Biochemist: The target is a GNAT family acetyltransferase from Legionella.

Target sequence: MNLFLETKNLIITAPELADFNNLYALQTDADVMKYIGQGIRTETEIMAGLEKAMAHYKKYGFSLGCVFEKESTQFVGRAGLIYVAYNDSQPDIEVAYALHKTAWNKGYGLELAKTLITWGFQNIAIEKLVADVHPKNERSRRVLEKAGMNYVGMGTYENKEVAWYSISRKMI

Starting minibinder sequence: MSERQRELLEEGVDLREEIERRKRDGEDPSEVIAELRVVHAEIQEELGQSFSFESLMVLLAKGVENGILKPRRR

The predicted pose of the binder on its target:
């Protein structure tokens, strides 16, 4: 049981098998998953994704983990940093978050994105971070822009068209 | 998880539950909070990781909810 990262109002825990029920609640919610990948996930897909996240954390010390609100101790989402699509044969690391609808409109998306970007540049020897977002997900695109990321073009992720964003490490 | 890590975390669970009981019953939790702050420092040393007292409270709650940690009062 391990903490990956804390923000002002939230923590992200290291992924573990006991996260399954929380991830099930999140990843079977049609509103949450509307703009994420192929949408609602099956139990098999949720478990496979959790196992990938756990292996990634074990290997690199960062991954996607469950997000909890400090004030209430409640599960509110999933967030973190991974090699794009868990493919460490390519150099890019993405920032990702998904929040349960009870945590929307509290500024948590921006809080997570800013803290993950700062942590990533401080702790990973990388010159940029990326994010992909469904082109119609205007809320998340605005969050990424406010976090300092720049739109860099359309591309493909898991056979879906996505908007790519990036942010480069600042130099003195 | 090491046996030492489990012992510290489960001590933390007992202290958190007593804090919550005192708050619920209108009693002053200050002495128990002070005890938990000492355990917090020991947990951070044992895990090799720094995090807030509030984050400890979340980790303890999560451990109980997930069945990884159990109250140690027996």
């Amino acid at each position: 049981m391990n903490l990956f990262l804390e923000t002002k109002n939230l923590i992200i825990t290291a992924p573990e098998l006991a996260d399954f029920n929380n991830l099930y609640a999140l990843q079977t919610d049609a509103d949450v998953m509307k703009y994420i990948g192929q949408g609602i996930r099956t139990e098999t897909e949720i478990m496979a994704g959790l196992e990938k996240a756990m292996a990634h954390y074990k290997k690199y010390g960062f991954s996607l983990g469950c997000v909890f609100e400090k004030e209430s101790t409640q599960f509110v989402g999933r967030a973190g940093l991974i090699y794009v699509a868990y493919n460490d044969s390519q150099p890019d690391i993405e920032v990702a978050y998904a929040l349960h609808k009870t945590a929307w409109n509290k500024g948590y998306g921006l809080e997570l994105a800013k803290t993950l970007i700062t942590w990533g540049f401080q702790n990973i020897a990388i010159e940029k971070l990326v994010a992909d977002v469904h082109p119609k997900n205007e809320r998340s695109r605005r969050v990424l822009e406010k976090a300092g990321m720049n739109y860099v073009g359309m591309g493909t992720y898991e056979n879906k068209e996505v908007a790519w964003y990036s942010i480069s490490r600042k130099m003195i | 998880m090491s046996e030492r890590q489990r012992e510290l975390l489960e001590e933390g669970v007992d202290l958190r539950e007593e804090i919550e009981r005192r708050k619920r019953d209108g009693e002053d939790p200050s002495e128990v909070i002070a005890e938990l702050r000492v355990v917090h420092a020991e947990i951070q040393e044992e895990l090799g990781q720094s995090f807030s007292f509030e984050s400890l409270m979340v980790l303890l709650a999560k451990g109980v909810e997930n069945g990884i940690l159990k109250p140690r009062r027996r």

Structural biologist: Every structure, and every gain, loss or tie in binding, is a computational estimate rather than a measurement.

Biochemist: Before I put the binder change F51L on the order sheet, does it hurt binding?

Structural biologist: Yes, predicted binding suffers. Phe51, in a binder loop, rests against target Leu3, whereas leucine only grazes target Leu3 and Glu6. The smaller side chain probably covers less of that hydrophobic surface. The starting design remains the parent sequence, meaning the best so far.

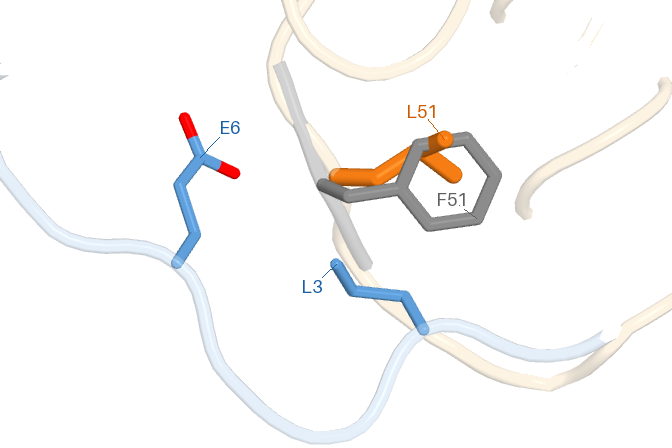
F51L is shown near target Leu3 and Glu6, with the old side chain gray, the new one orange and target residues blue. Only one of the repeated predictions is pictured each time, with dashes for its possible hydrogen bonds; only those that persist from model to model count as bonds in the text.

Biochemist: Does L47F raise, lower or preserve binding?

Structural biologist: It lowers predicted binding sharply, so it is dropped. Leu47, in the binder's second helix, has no steady target contact. The mutant cannot be placed on the target with confidence, so there are no reliable contacts to explain the loss.

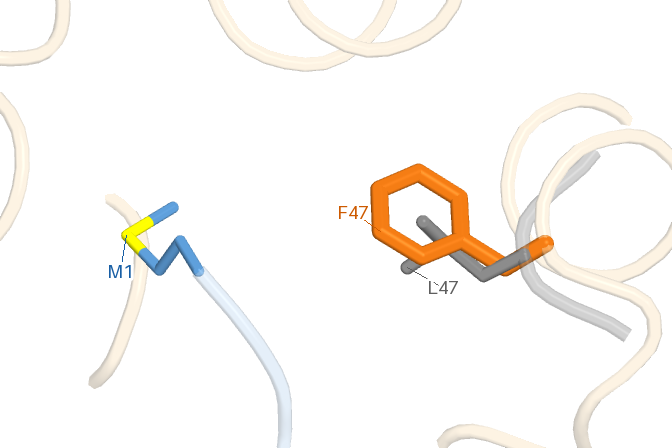
L47F is shown near target Met1, with the mutant overlaid on the parent's pose.

Biochemist: After E65R, does binding go down?

Structural biologist: No, it is predicted to go up. Glu65, in the binder's third helix, makes no lasting contact, but arginine hydrogen-bonds to target Thr73, including its backbone. Arginine is longer and can donate hydrogen bonds, which plausibly lets it engage this target loop. E65R joins the parent sequence.

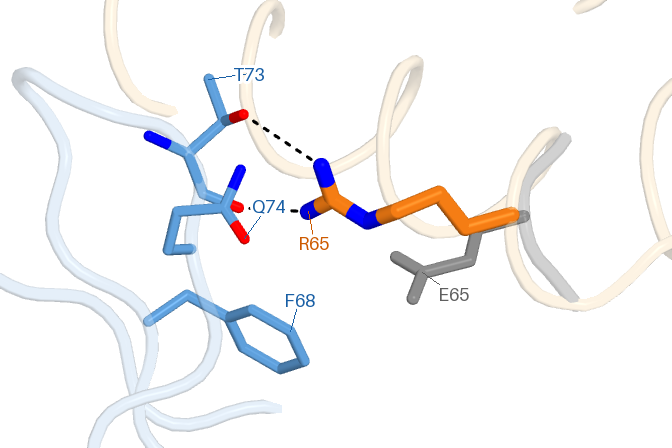
E65R is shown with target Phe68, Thr73 and Gln74.

Biochemist: Rate L47F and S55A together: helps, hurts or neutral?

Structural biologist: The pair helps in the prediction, and both are carried forward. Unlike Leu47, binder Phe47 lies against target Met1. In the third helix, Ala55 gives up serine's hydrogen bond to target Glu6 and only brushes target Glu6 and Ile11. Binder Phe51 gains packing against target Met1 and Leu3, while binder Leu69 leaves Met1.

The two aromatic rings may form a hydrophobic patch around the target's N-terminus. Still, neither change can take the credit alone: the earlier L47F mutant lacks Arg65 as well as Ala55.

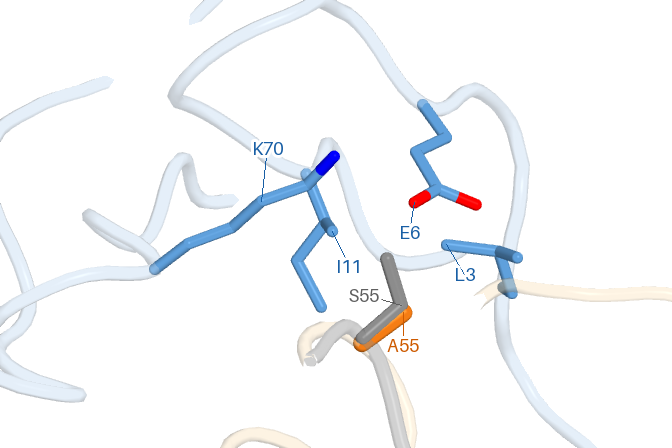
S55A is shown with target Leu3, Glu6, Ile11 and Lys70.

Biochemist: Does A55V improve binding?

Structural biologist: No, it makes predicted binding much worse. Valine presses against target Leu3, Glu6 and Ile11, where alanine makes only light contact. Meanwhile, binder Phe51 loses target Leu3, and binder Ser52 loses its backbone hydrogen bond to target Glu6. The branched side chain seems to wedge the neighboring binder loop away.

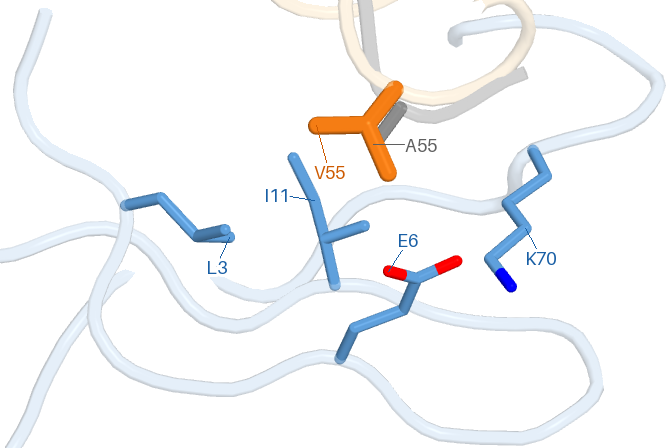
A55V is shown with target Leu3, Glu6, Ile11 and Lys70.

Biochemist: True or false: with F51L made in the current parent sequence, mutant and parent bind about equally?

Structural biologist: True, as modelled, and Phe51 stays. Its packing against target Met1 and Leu3 gives way to glancing contacts with those residues and target Glu6. Binder Phe47 may now cushion the loss of the ring, though it is not the only difference from the starting design.

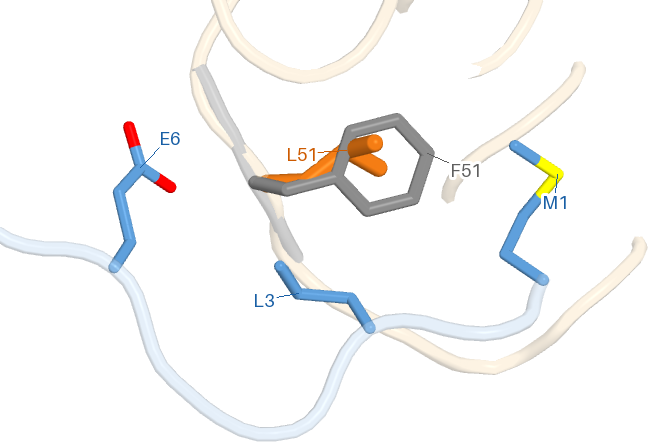
F51L is shown with target Met1, Leu3 and Glu6.

Biochemist: Before I order G63D, does it hurt binding?

Structural biologist: No, it is actually predicted to help, and it enters the parent sequence. Gly63, in the third helix, has no steady contact, while aspartate sits near target Glu16, a like charge that should repel it. Binder Lys62 gains a hydrogen bond to target Asn2 and loses its salt bridge to target Asp19. Replacing a flexible glycine might steady the helix, but the contacts do not clearly explain the gain.

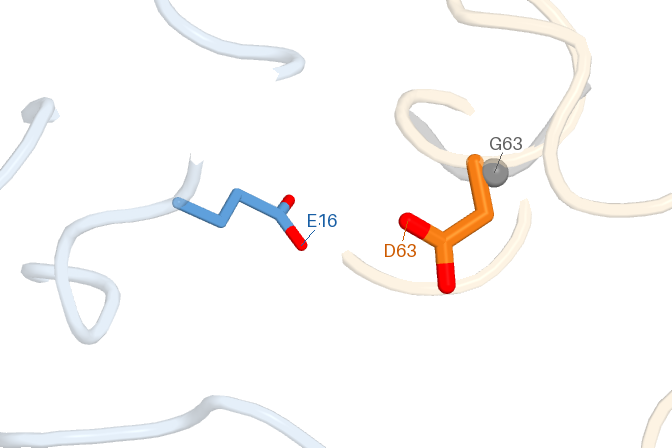
G63D is shown with target Glu16.

Biochemist: Does S52R raise, lower or preserve binding?

Structural biologist: It lowers computed binding. Ser52, in the binder loop, holds target Glu6 through both backbone and side-chain hydrogen bonds. Arginine keeps the backbone bond and leans on Glu6, but loses the other bond and brings positive charge near target Lys70. Either effect could account for the decline.

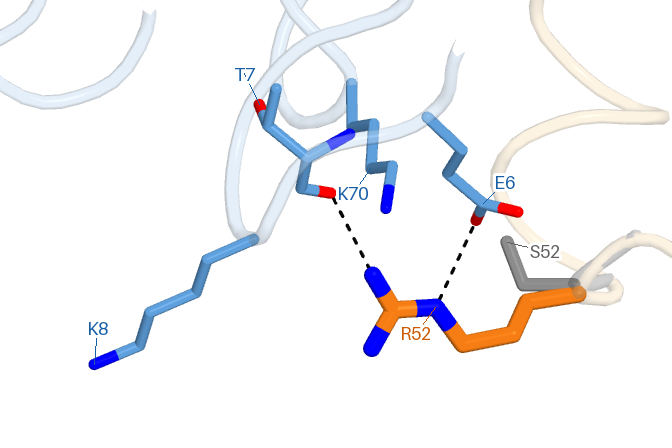
S52R is shown with target Glu6, Thr7, Lys8 and Lys70.

Biochemist: After L59A, does binding go down?

Structural biologist: Yes, it goes down in the model. Leu59, in the third helix, nestles against target Met1 and Ile11, while alanine reaches only Met1. Binder Lys62 also loses its hydrogen bond to target Asn2. This hydrophobic patch apparently needs more than a methyl group to cover it.

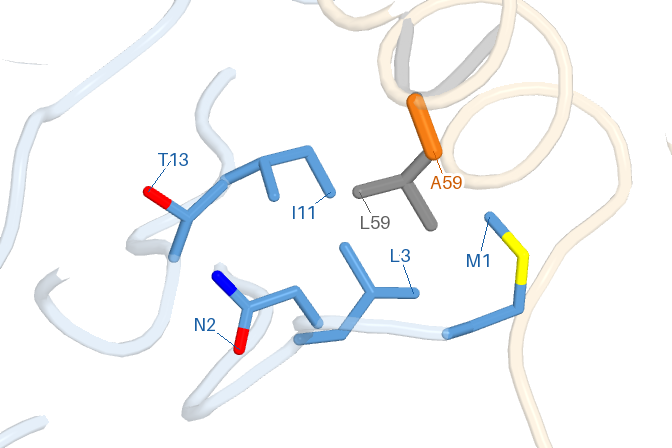
L59A is shown with target Met1, Asn2, Leu3, Ile11 and Thr13.

Biochemist: How do you rate A55N: helpful, harmful or neutral?

Structural biologist: Very harmful, by prediction. Asparagine turns alanine's light touch into a hydrogen bond with target Glu6, but binder Ser52 loses both of its bonds to that residue, and binder Phe51 comes off target Leu3. New contacts from binder Arg65, Asn66 and Ile68 to target Thr73, Asn22 and Ala18, respectively, do not compensate. As with valine, extra bulk probably displaces the loop.

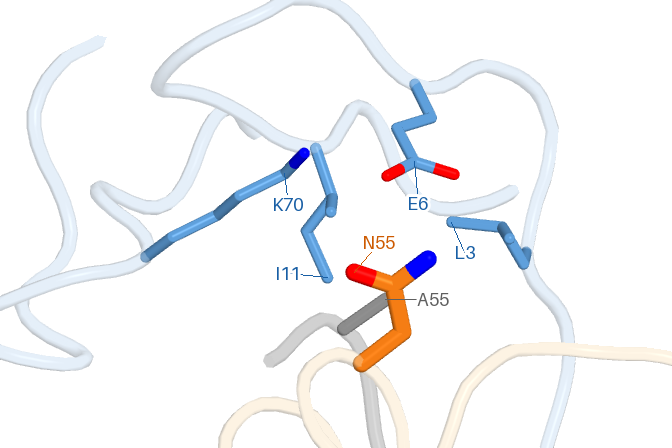
A55N is shown with target Leu3, Glu6, Ile11 and Lys70.

Biochemist: Does Q49Y improve binding?

Structural biologist: No, it is predicted to be roughly neutral. Gln49, in the binder loop, hydrogen-bonds to the backbone of target Leu3, and tyrosine lies against that leucine instead. It looks like an even trade of a polar contact for a hydrophobic one. The parent sequence keeps glutamine.

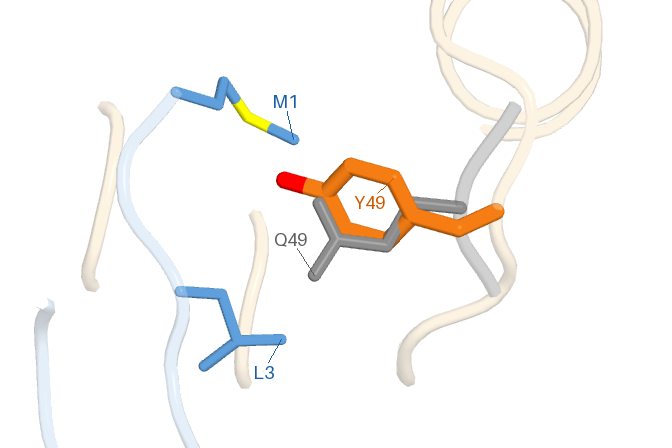
Q49Y is shown with target Met1 and Leu3.

Biochemist: The E20M mutant and the parent sequence bind about equally. True or false?

Structural biologist: True, according to the prediction, so Glu20 stays. Neither glutamate nor methionine makes a stable target contact from this spot in the binder's first helix, which likely explains why removing the charge matters little.

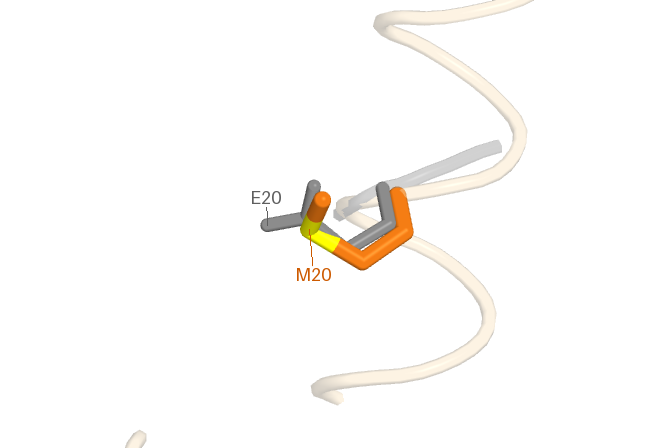
E20M is shown with no target residue close enough to draw.

Biochemist: If I put S52K on the order sheet, should I expect it to hurt?

Structural biologist: Yes, modelled binding suffers. Lysine keeps the backbone hydrogen bond to target Glu6 and rests against it, but serine's side-chain bond is gone. Arginine shares that loss, suggesting that a short, well-placed hydroxyl suits this glutamate better than a long, positively charged side chain.

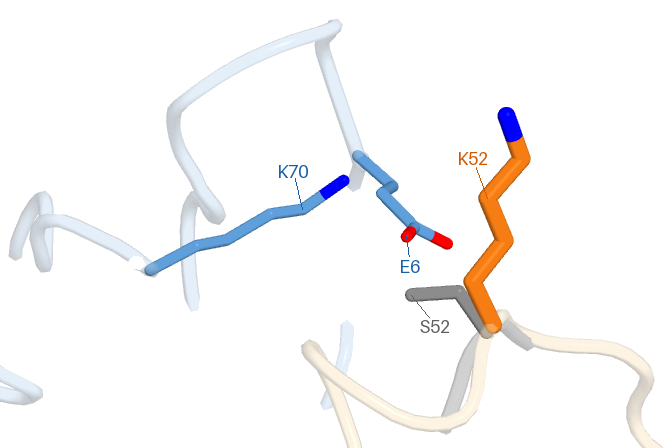
S52K is shown with target Glu6 and Lys70.

Biochemist: Do R16W and K62D together raise, lower or preserve binding?

Structural biologist: They lower predicted binding greatly. Arg16, in the binder's first helix, only skims target Thr73, and tryptophan finds no steady contact. Lys62, in the third helix, forms a salt bridge with target Glu16, hydrogen-bonds to target Asn2 and lies along target Thr13 and Phe68. Aspartate retains only the Phe68 contact and puts negative charge beside Glu16. That reversal is a plausible cause, but the pair does not isolate it.

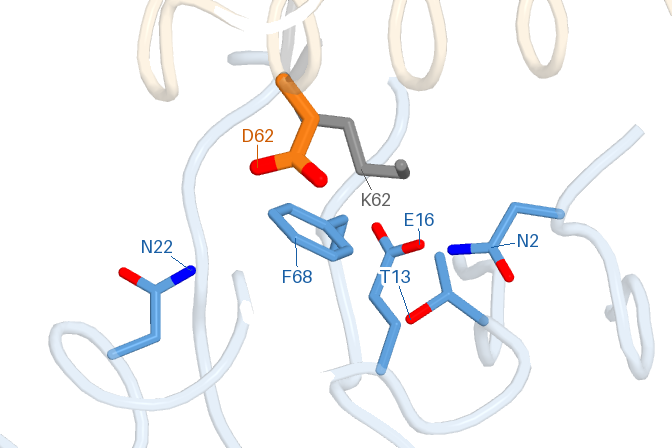
K62D is shown with target Asn2, Thr13, Glu16, Asn22 and Phe68.

Biochemist: With L59E, does binding drop?

Structural biologist: Yes, it is computed to drop. Glutamate keeps leucine's contacts with target Met1 and Ile11, adds one with target Asn2, and hydrogen-bonds to the target backbone at Asn2 and Leu3. Binder Lys62, however, loses its bond to Asn2, as it does with L59A. Burying a charge among hydrophobic residues probably costs more than the new bonds return.

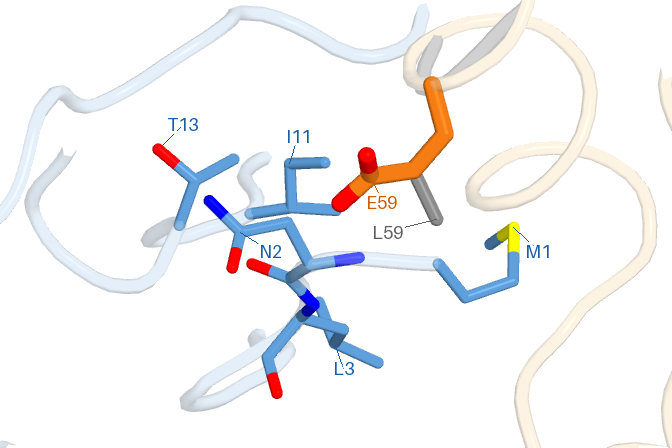
L59E is shown with target Met1, Asn2, Leu3, Ile11 and Thr13.

Biochemist: Rate I43M: helps, hurts or neutral?

Structural biologist: Neutral in the prediction, leaving the parent sequence unchanged. Neither isoleucine nor methionine consistently touches the target from this position in the second helix, so the hydrophobic swap appears to offer the interface nothing new.

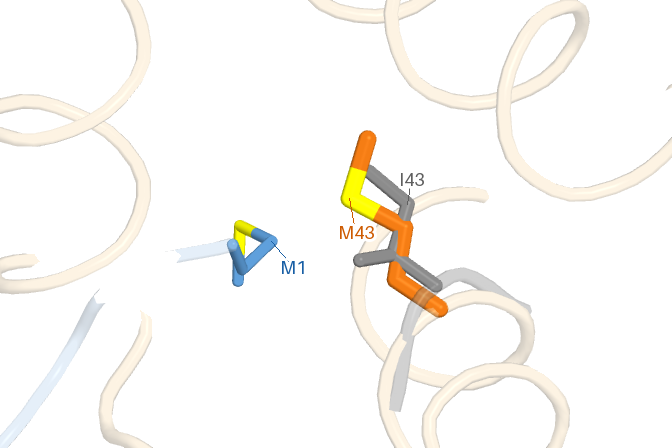
I43M is shown with target Met1.

Biochemist: Does Q49R improve binding?

Structural biologist: No, expected binding is about level, and Gln49 stays. Arginine preserves glutamine's hydrogen bond to the backbone of target Leu3 and adds packing against that residue. Together with the tyrosine mutant, this suggests a tolerant position, where quite different side chains can engage the same leucine.

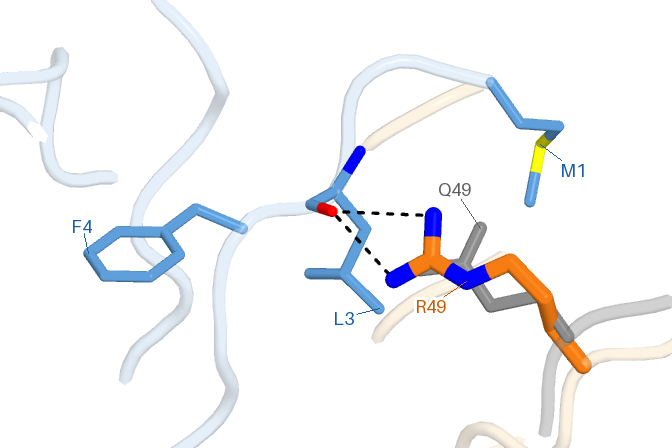
Q49R is shown with target Met1, Leu3 and Phe4.

Biochemist: True or false: a mutant with R16S and A55I binds about as well as the parent sequence?

Structural biologist: False; it is predicted to bind far worse. Binder Ser16 loses arginine's faint contact with target Thr73. Binder Ile55 goes well beyond alanine's light touch, pushing against target Leu3, Glu6, Ile11 and Lys70. Binder Phe51 loses target Leu3 and binder Ser52 loses both bonds to target Glu6, although binder Asn66 and Ile68 pick up target Asn22 and Ala18. The resemblance to A55V and A55N points to crowding at position 55, but R16S may contribute.

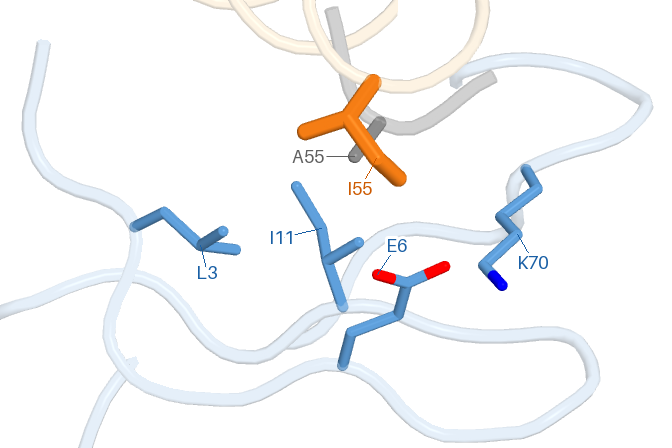
A55I is shown with target Leu3, Glu6, Ile11 and Lys70.

Biochemist: Which design comes out best overall?

Structural biologist: The one carrying L47F, S55A, G63D and E65R. It is predicted to bind far better than the starting design, and its interface is modelled with confidence.

Final sequence: MSERQRELLEEGVDLREEIERRKRDGEDPSEVIAELRVVHAEIQEEFGQSFSFEALMVLLAKDVRNGILKPRRR

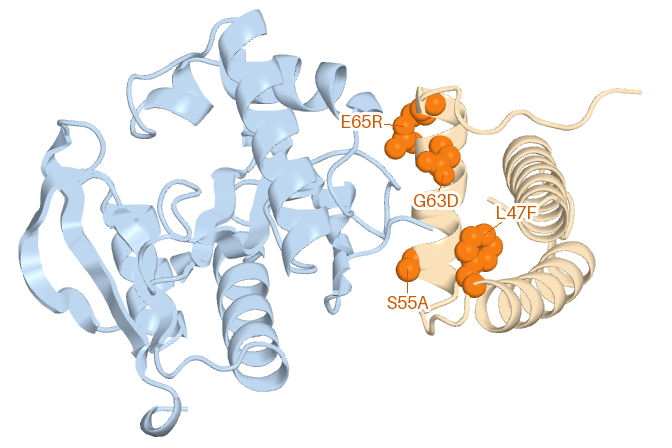
The whole final complex is shown with the target pale blue, the binder pale orange and the side chains that differ from the start as orange spheres.

Biochemist: What does this target want from a binder?

Structural biologist: The predictions favor hydrophobic cover for target Met1, Leu3 and Ile11, supplied by binder Leu9, Phe47, Phe51 and Leu59, with binder Val58 extending it toward target Phe68. Context matters for the rings: Phe47 is favored only as part of a combination, and Phe51 matters less in that setting.

They also favor precisely placed polar groups: binder Ser52 for target Glu6, binder Lys62 for target Glu16 and Asn2, and binder Arg65 for target Thr73. Aspartate is preferred to glycine at binder position 63, for uncertain reasons, while positions 20, 43 and 49 tolerate the changes tried.

On the binder, the predictions argue against long, positive side chains at 52, alanine or glutamate at 59, and probably negative charge at 62. Most consistently, they favor a small residue such as alanine at 55, where larger ones gain contacts of their own but cost the neighboring loop part of its hold on target Leu3 and Glu6.